# Nanobody mutations at the surface of a UPF0235 protein

The surface this nanobody covers has three parts: a largely hydrophobic loop near the target's N terminus, the strand that follows it, and one face of the C-terminal helix, where alanines lie among glutamates. The target is the UPF0235 protein APZ41_010240 from Acetobacteraceae.

Target sequence: MSGGRTLFPLAWRVVPEGLELRVRAQPKARRPGITGVVEGADGPRLRVAVSPAPEDGRATRAVVEALAEALRVPPSAITLLAGAASREKTFRIQGEAEGLAAVLEQWA

Starting nanobody: QLQLVESGGGLVQAGGSLRLSCTASGSVFLMGWFRQGPGKEREFVAVIFWRSGRTYYVDSVKGRFTISRDNAKNTLYLQMNSLKSEDTAVYYCAALRGSDFTQIYWGKGTRVTVSS

Predicted complex (target, then binder):
């Protein structure tokens, strides 16, 4: 089935060097961290609460730090692929895919 | 090649129950159920992550359907209670393997008909 629809409701998919992870950033939060999965326009996204306002790359950097802490990878392993100016962001996370996915399933 | 073999479909009165089963021939990362009603597109029903046992359901079946698995038998289940005519569909078992997340493996489907 190819039609742009995600068959399983996952916020991530495996890629050659790790995972692609779709995120919904929630800026101006009192407590940063991963808070669950929400439905986005193009399927599920991992909701990540961050303290900074959503300007000048601060929210993106805060999302990277929150993800790095949760997944126990260095921030340098996380690359923004899309959504620099958007709450809906996509990241590539370098690492062993099955291990990364197992961590993410606690919120998925 | 991963093989998926479903069973348990049939005809049932509204308000009744059925239990579907699906046995996988090898290891899986997750398994789930999809269904396709008459004249409709195939839709997600429920999924279970194989190691953790974590589950998710489409809203329309929450509280009525329970997905589960038996690791020792490598078998997925769907307990369907309080069935409605809207649940009439061909139910498909589906799986992802940890070694290839780009390939969804499908069973042949098992027909469930709910009469009112």
């Amino acid at each position: 089935m190819s039609g742009g629809r995600t068959l399983f409701p996952l916020a991530w998919r495996v890629v050659p060097e790790g995972l692609e992870l779709r995120v919904r950033a929630q800026p101006k939060a009192r407590r940063p961290g991963i808070t669950g999965v929400v439905e986005g326009a193009d399927g599920p996204r991992l909701r990540v609460a961050v303290s900074p306002a959503p300007e000048d790359g601060r929210a993106t950097r805060a999302v990277v730090e929150a993800l790095a802490e949760a997944l126990r990878v260095p921030p340098s392993a996380i690359t923004l692929l899309a959504g620099a100016a958007s709450r809906e962001k996509t990241f590539r996370i370098q690492g062993e895919a099955e291990g990364l996915a197992a961590v993410l399933e606690q919120w998925a | 090649q991963l093989q998926l073999v479903e069973s348990g479909g049939g005809l049932v009165q509204a308000g009744g129950s059925l239990r579907l089963s699906c046995t996988a021939s090898g290891s899986v990362f997750l398994m789930g159920w999809f269904r396709q009603g008459p004249g409709k597109e195939r839709e997600f029903v429920a999924v279970i992550f194989w190691r953790s046992g974590r589950t998710y359901y489409v809203d329309s079946v929450k509280g009525r359907f329970t997905i589960s698995r038996d690791n020792a038998k490598n078998t997925l289940y769907l307990q369907m209670n309080s069935l409605k005519s809207e649940d009439t569909a061909v139910y498909y078992c589906a799986a992802l393997r940890g070694s290839d997340f780009t390939q969804i493996y499908w069973g042949k489907g098992t027909r469930v008909t709910v009469s009112s």

All structures and outcomes here come from computed models of the interface, and none was measured. Residues are numbered sequentially along each chain, without an antibody numbering scheme, and belong to the binder unless marked as the target's. Each mutant is made from and compared with the current lead, the best design so far, which is initially the starting nanobody.

## Mutant 1: Leu30His and Phe49Val

Leu30, in the first binding loop (CDR1), rests against target Phe8 and Leu10. Phe49, in CDR2, spans target Leu10, Glu105 and Ala108.

Predicted affinity falls. The mutant cannot be placed reliably on the target, so its contacts are unknown. A more polar residue at 30 and a smaller one at 49 could each weaken the hydrophobic packing, but their effects cannot be separated.

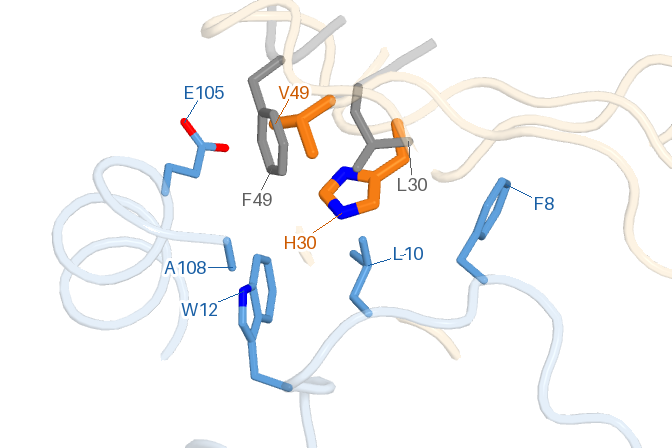
Leu30His and Phe49Val, with old side chains in gray, new ones in orange, and target Phe8, Leu10, Trp12, Glu105 and Ala108 in blue. In every panel, a dashed line is a polar contact in that particular model; the text counts only contacts that most of the models share.

## Mutant 2: Phe29Ile and Gly32Met

Phe29 in CDR1 bridges the target's strand and helix, touching its Trp12 and Ala101. Gly32, just past that loop, only grazes target Phe8.

This mutant is a poorer predicted binder, with no dependable model of the complex. Isoleucine may lack the ring's reach, or methionine may crowd target Phe8.

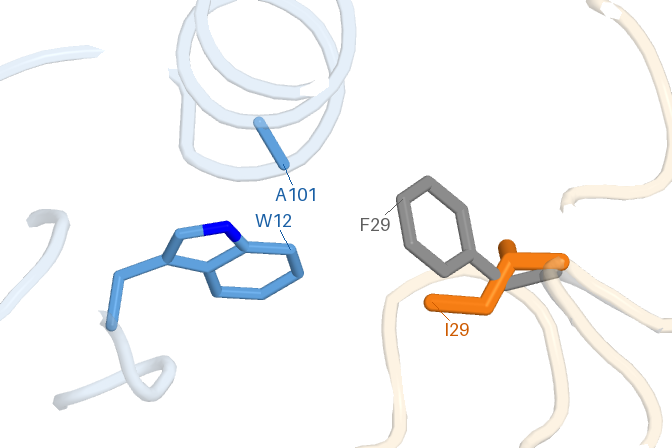
Phe29Ile beside target Trp12 and Ala101, with the mutant laid onto the earlier design's pose.

## Mutant 3: Phe29Asn

Here Phe29 changes alone, replacing the ring against target Trp12 and Ala101 with a small amide.

The mutation is predicted to impair binding, and the binder's placement is again uncertain. This time the loss belongs to position 29, probably because asparagine cannot cover a nonpolar patch as phenylalanine does.

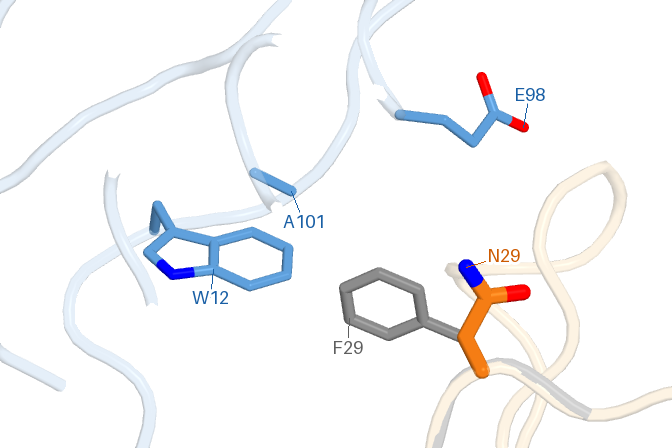
Phe29Asn laid onto the earlier design's pose, near target Trp12, Glu98 and Ala101.

## Mutant 4: Arg54Gln, Tyr56Val and Leu96Ser

Arg54 in CDR2 hydrogen-bonds to the backbone of target Glu105 and Gln106 and leans on the latter. Nearby Tyr56 has no consistent contact, while Leu96 in CDR3 sits against target Phe8.

Predicted affinity falls, leaving the starting nanobody as the current lead. No trustworthy pose emerges. Losing leucine's hydrophobic contact is a plausible cause, though any of the three mutations could contribute.

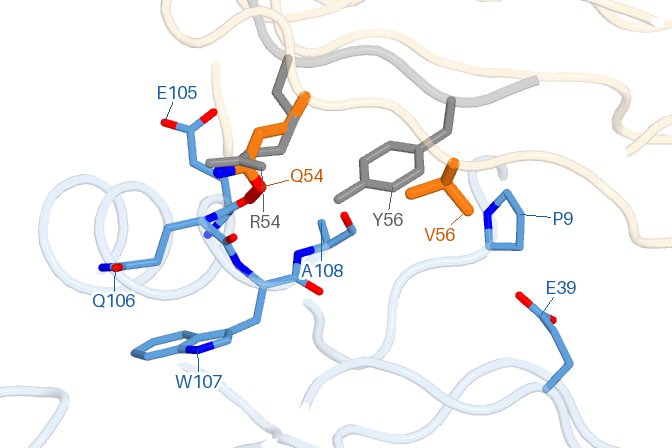
Arg54Gln and Tyr56Val with target Pro9, Glu39, Glu105, Gln106, Trp107 and Ala108.

## Mutant 5: Arg54Asn and Ile104Gln

Arg54, bonded to the backbone at the end of the target's helix, becomes a short amide. Ile104 in CDR3, which touches target Leu7, becomes a longer amide.

The result is a better predicted binder and becomes the current lead. Asn54 keeps the hydrogen bond to the backbone of target Glu105, and Gln104 lies against target Leu7 and Phe8, although Phe49 loses target Leu10. Bonding to backbone apparently needs no positive charge here, and flexible glutamine may follow the target's loop better than branched isoleucine. Neither mutation can be credited alone.

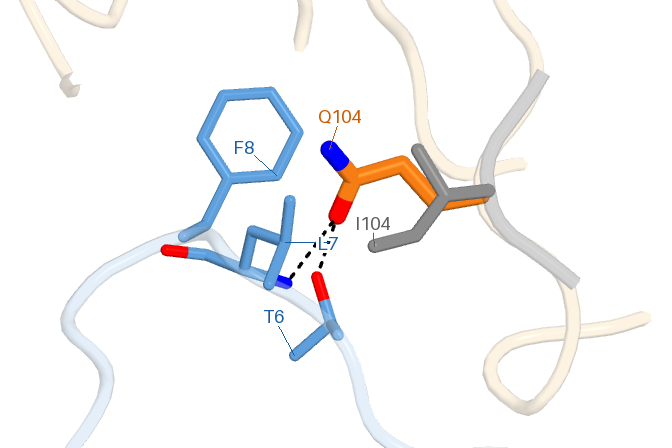
Ile104Gln with target Thr6, Leu7 and Phe8.

## Mutant 6: Gly98Leu

Gly98 in CDR3 makes only glancing contact with the target's helix, at target Glu98.

Predicted affinity is essentially unchanged, and the mutation is not kept. Leu98 now packs against target Glu98, but binder Phe101 loses target Ala101, so gain and loss may cancel.

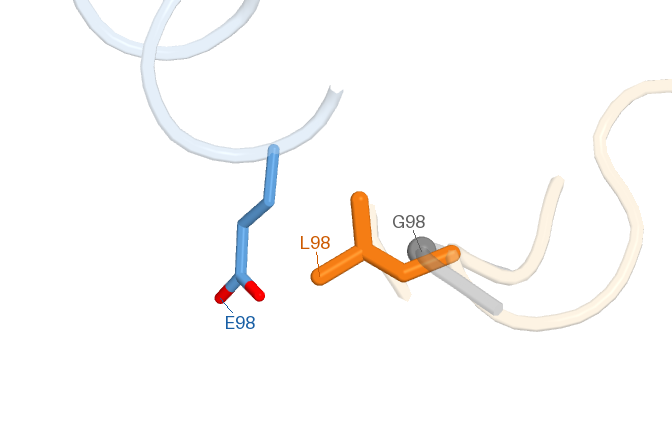
Gly98Leu with target Glu98.

## Mutant 7: Thr102Leu

Thr102, further along CDR3, just brushes Val14 on the target's strand.

The mutant is predicted to bind about as well as the current lead, which stays. Leucine makes fuller contact with target Val14, but an added contact need not raise predicted affinity.

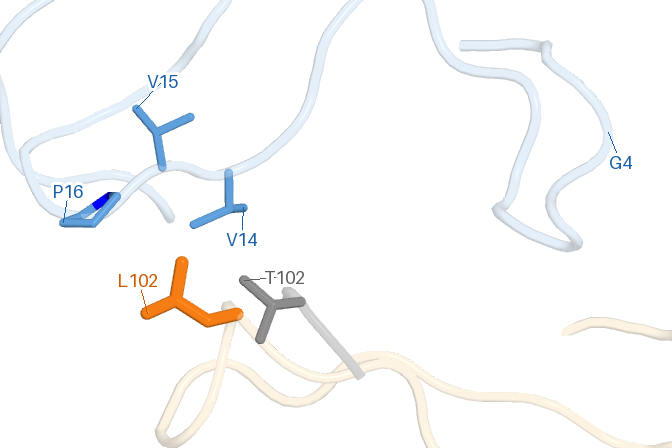
Thr102Leu with target Gly4, Val14, Val15 and Pro16.

## Mutant 8: Arg51Asn, Tyr56Leu and Gly98Leu

In the current lead, Arg51 of CDR2 skims target Ala102, Tyr56 rests on target Pro9, and Gly98 hardly meets target Glu98.

Together the mutations are predicted to improve binding, and all three are carried forward. Leu56 reaches target Ala108 as well as Pro9. Leu98 lies against target Glu98, which Asn51 grazes, and Phe101 again loses target Ala101. Since Gly98Leu alone is neutral, the gain probably involves position 51, position 56 or the combination.

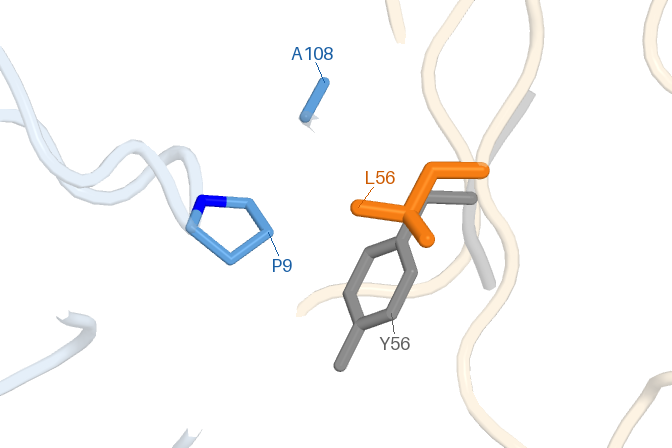
Tyr56Leu with target Pro9 and Ala108.

## Mutant 9: Phe101Leu

Phe101 in CDR3 covers Trp12 and Val14 on the target's strand. Leucine is also hydrophobic, but smaller.

Predicted affinity rises, making this the current lead. Leu101 keeps the same partners, and the new contacts appear elsewhere: Phe29 and Ser52 both meet target Glu105, and Ser52 hydrogen-bonds to its backbone. The smaller side chain may let neighboring loops settle closer to the helix.

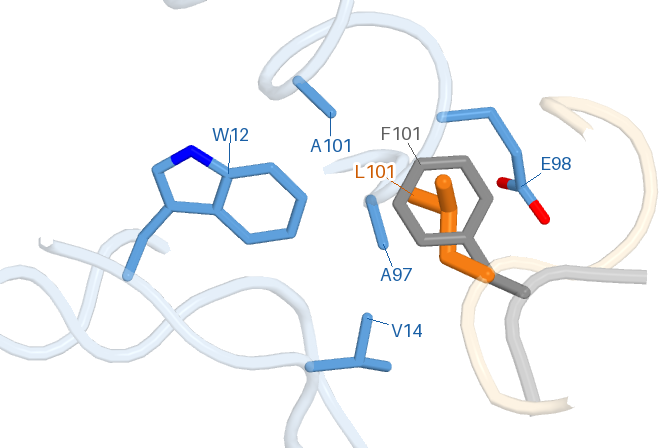
Phe101Leu with target Trp12, Val14, Ala97, Glu98 and Ala101, the old binder laid onto the new pose.

## Mutant 10: Leu96Phe

Leu96 now lies against target Thr6 and Phe8, and the mutation puts an aromatic ring in its place.

Predicted affinity falls sharply. Phe96 retains target Phe8 but not Thr6, which Phe34 now touches and whose backbone bonds to Gln104. Along the helix, Phe29 trades target Glu105 for Ala102, Ser52 loses its backbone hydrogen bond, and Leu98 leaves target Glu98. Such widespread shifts suggest that the ring is too bulky and displaces the binder.

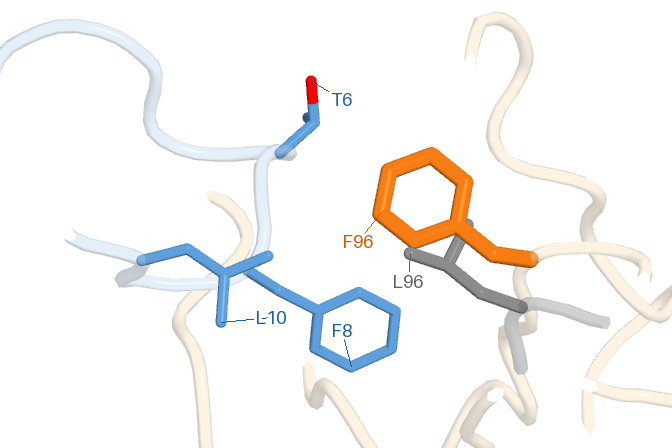
Leu96Phe with target Thr6, Phe8 and Leu10.

## Mutant 11: Phe29Thr and Leu98Lys

Phe29 contacts target Trp12, Ala101 and Glu105, while Leu98 contacts target Glu98.

This is a far poorer predicted binder. Thr29 scarcely reaches target Glu105, and Ser52 loses its hold on that residue. Lys98 only brushes target Glu98, forming no salt bridge despite their opposite charges. Losing the ring is the likelier cause, given Phe29Asn, but lysine may add to the loss.

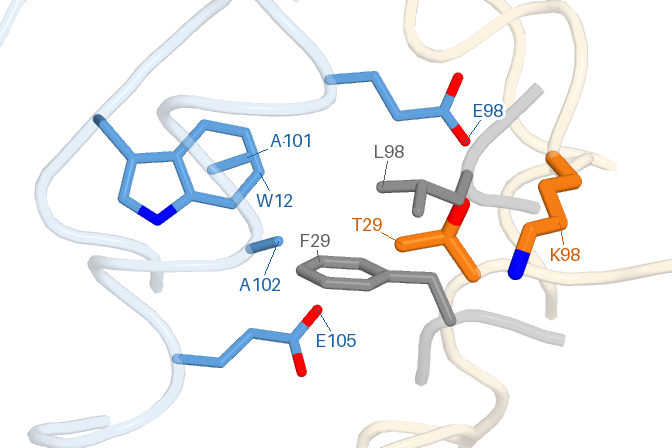
Phe29Thr and Leu98Lys with target Trp12, Glu98, Ala101, Ala102 and Glu105.

## Mutant 12: Leu30Asn, Leu96Ala and Gln103Phe

Both leucines press on target Phe8, and Leu96 also meets target Thr6. Gln103 in CDR3 has no stable partner on the target.

The combination is predicted to impair binding severely, and it gives no reliable arrangement of the complex. Stripping hydrophobic cover from target Phe8 is a reasonable explanation, though none of the mutations is isolated.

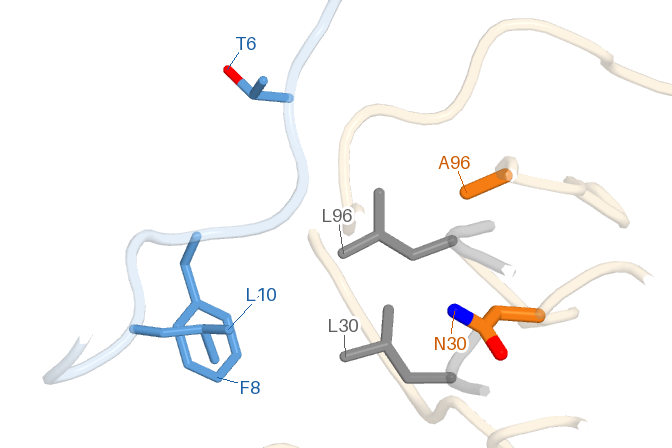
Leu96Ala and Leu30Asn with target Thr6, Phe8 and Leu10.

## Mutant 13: Gly32Ala

Gly32 lies just within reach of target Phe8, and alanine adds only a methyl group.

Predicted affinity falls. Ala32 does pack against target Phe8, but framework residues Phe44 and Val47 lose that ring. Ser52 also stops packing against target Glu105, while Phe49 regains target Leu10. Glycine seems to leave room for the target's ring to seat, which would also fit the mutant containing Gly32Met.

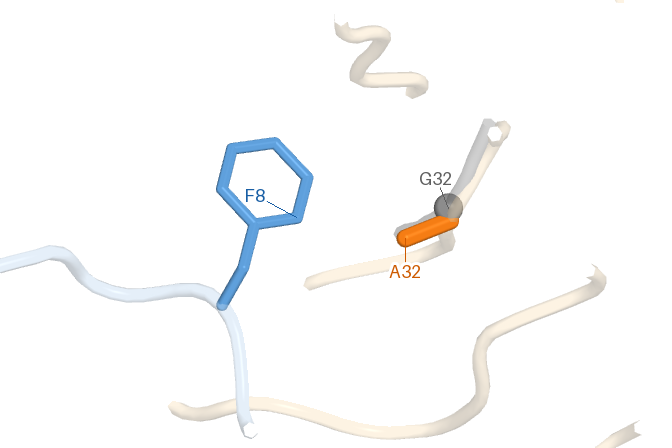
Gly32Ala with target Phe8.

## Mutant 14: Val28Thr, Asn51Ser and Leu96Ala

Val28 in CDR1 makes no lasting contact, Asn51 lightly touches target Glu105, and Leu96 sits against target Thr6 and Phe8.

A large fall in predicted affinity follows. Thr28 and Ser51 have no consistent target partners. Ala96 hardly reaches target Phe8, and Phe44 loses it. Phe29 leaves target Ala101 and Ser52 loses its backbone bond, while Phe49, Leu56 and Leu98 pick up target Leu10, Pro9 and Val14, respectively. A gap at position 96 is the likeliest cause, although the other mutations cannot be excluded.

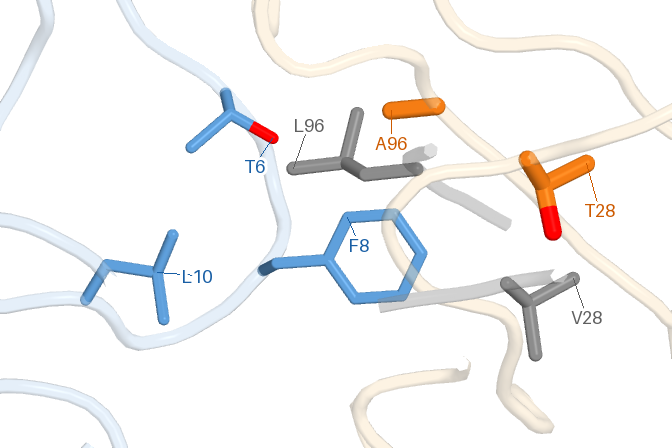
Leu96Ala and Val28Thr with target Thr6, Phe8 and Leu10.

## Mutant 15: Ser99Val

Ser99 in CDR3 has only marginal contact with target Glu98.

Predicted affinity holds about level, and serine is retained. Valine's contact is just as faint, suggesting that this side chain lies too far out to matter much.

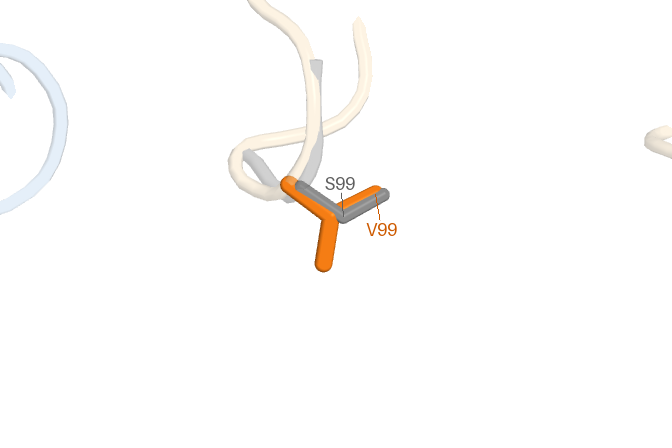
Ser99Val, with no target residue close enough to be drawn.

## Mutant 16: Gln104His

In the current lead, Gln104 hydrogen-bonds to target Thr6 and the backbone of target Leu7, and rests against target Thr6 and Phe8.

The mutant is a comparable predicted binder, so glutamine stays. His104 keeps the backbone bond and packs along target Thr6, Leu7 and Phe8, but lacks the bond to target Thr6. Phe49 regains target Leu10. Either polar side chain seems able to pair with this loop's backbone.

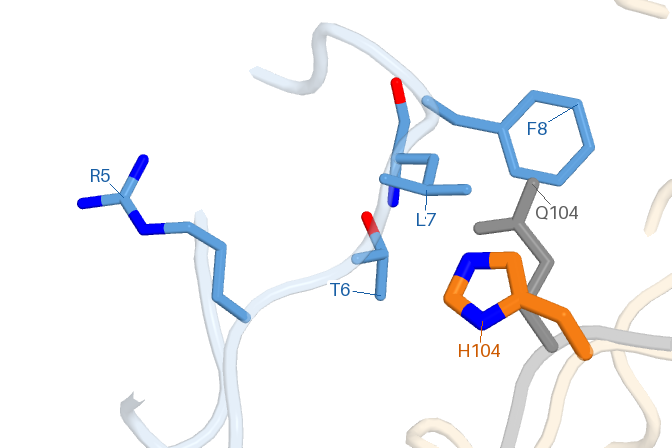
Gln104His with target Arg5, Thr6, Leu7 and Phe8.

## The final design

The best design overall is mutant 9, which carries Arg51Asn, Arg54Asn, Tyr56Leu, Gly98Leu, Phe101Leu and Ile104Gln. It is a far better predicted binder than the starting nanobody, and its interface is modelled with moderate confidence.

Final sequence: QLQLVESGGGLVQAGGSLRLSCTASGSVFLMGWFRQGPGKEREFVAVIFWNSGNTLYVDSVKGRFTISRDNAKNTLYLQMNSLKSEDTAVYYCAALRLSDLTQQYWGKGTRVTVSS

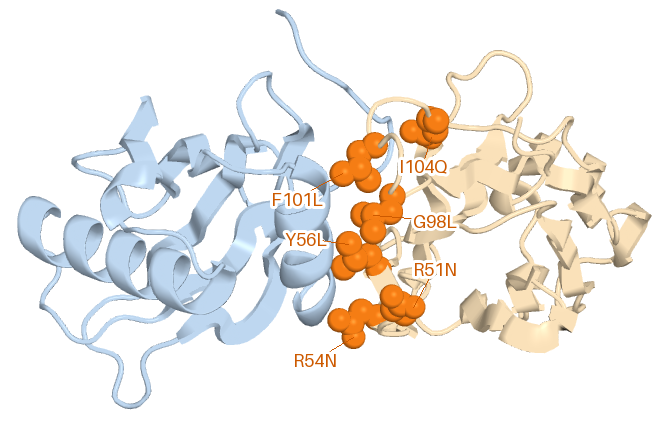
The whole final complex, with the target in pale blue, the binder in pale orange, and side chains that differ from the start as orange spheres.

## What this target wants from a binder

The predictions favor a closely fitted hydrophobic pocket around target Phe8, lined by binder Leu30, Phe34, Phe44, Val47, Ala94 and Leu96. Size appears to matter here. Glycine is preferred at 32, where even alanine lowers predicted affinity. Leucine is preferred at 96, where phenylalanine fares far worse and every combination carrying a smaller residue also loses.

On the target's strand and helix, the predictions favor an aromatic ring at binder position 29 and leucine over phenylalanine at 101, both against target Trp12. Polar side chains suit the target's exposed backbone: Ser52 and Asn54 at the end of the helix, and glutamine or histidine at 104 along the N-terminal loop.

Binder positions 98, 99 and 102 tolerate the hydrophobic residues tried singly, with no clear predicted gain. The changes the models disfavor are shrinking Phe29, making the pocket's leucines small or polar, and adding bulk where target Phe8 sits.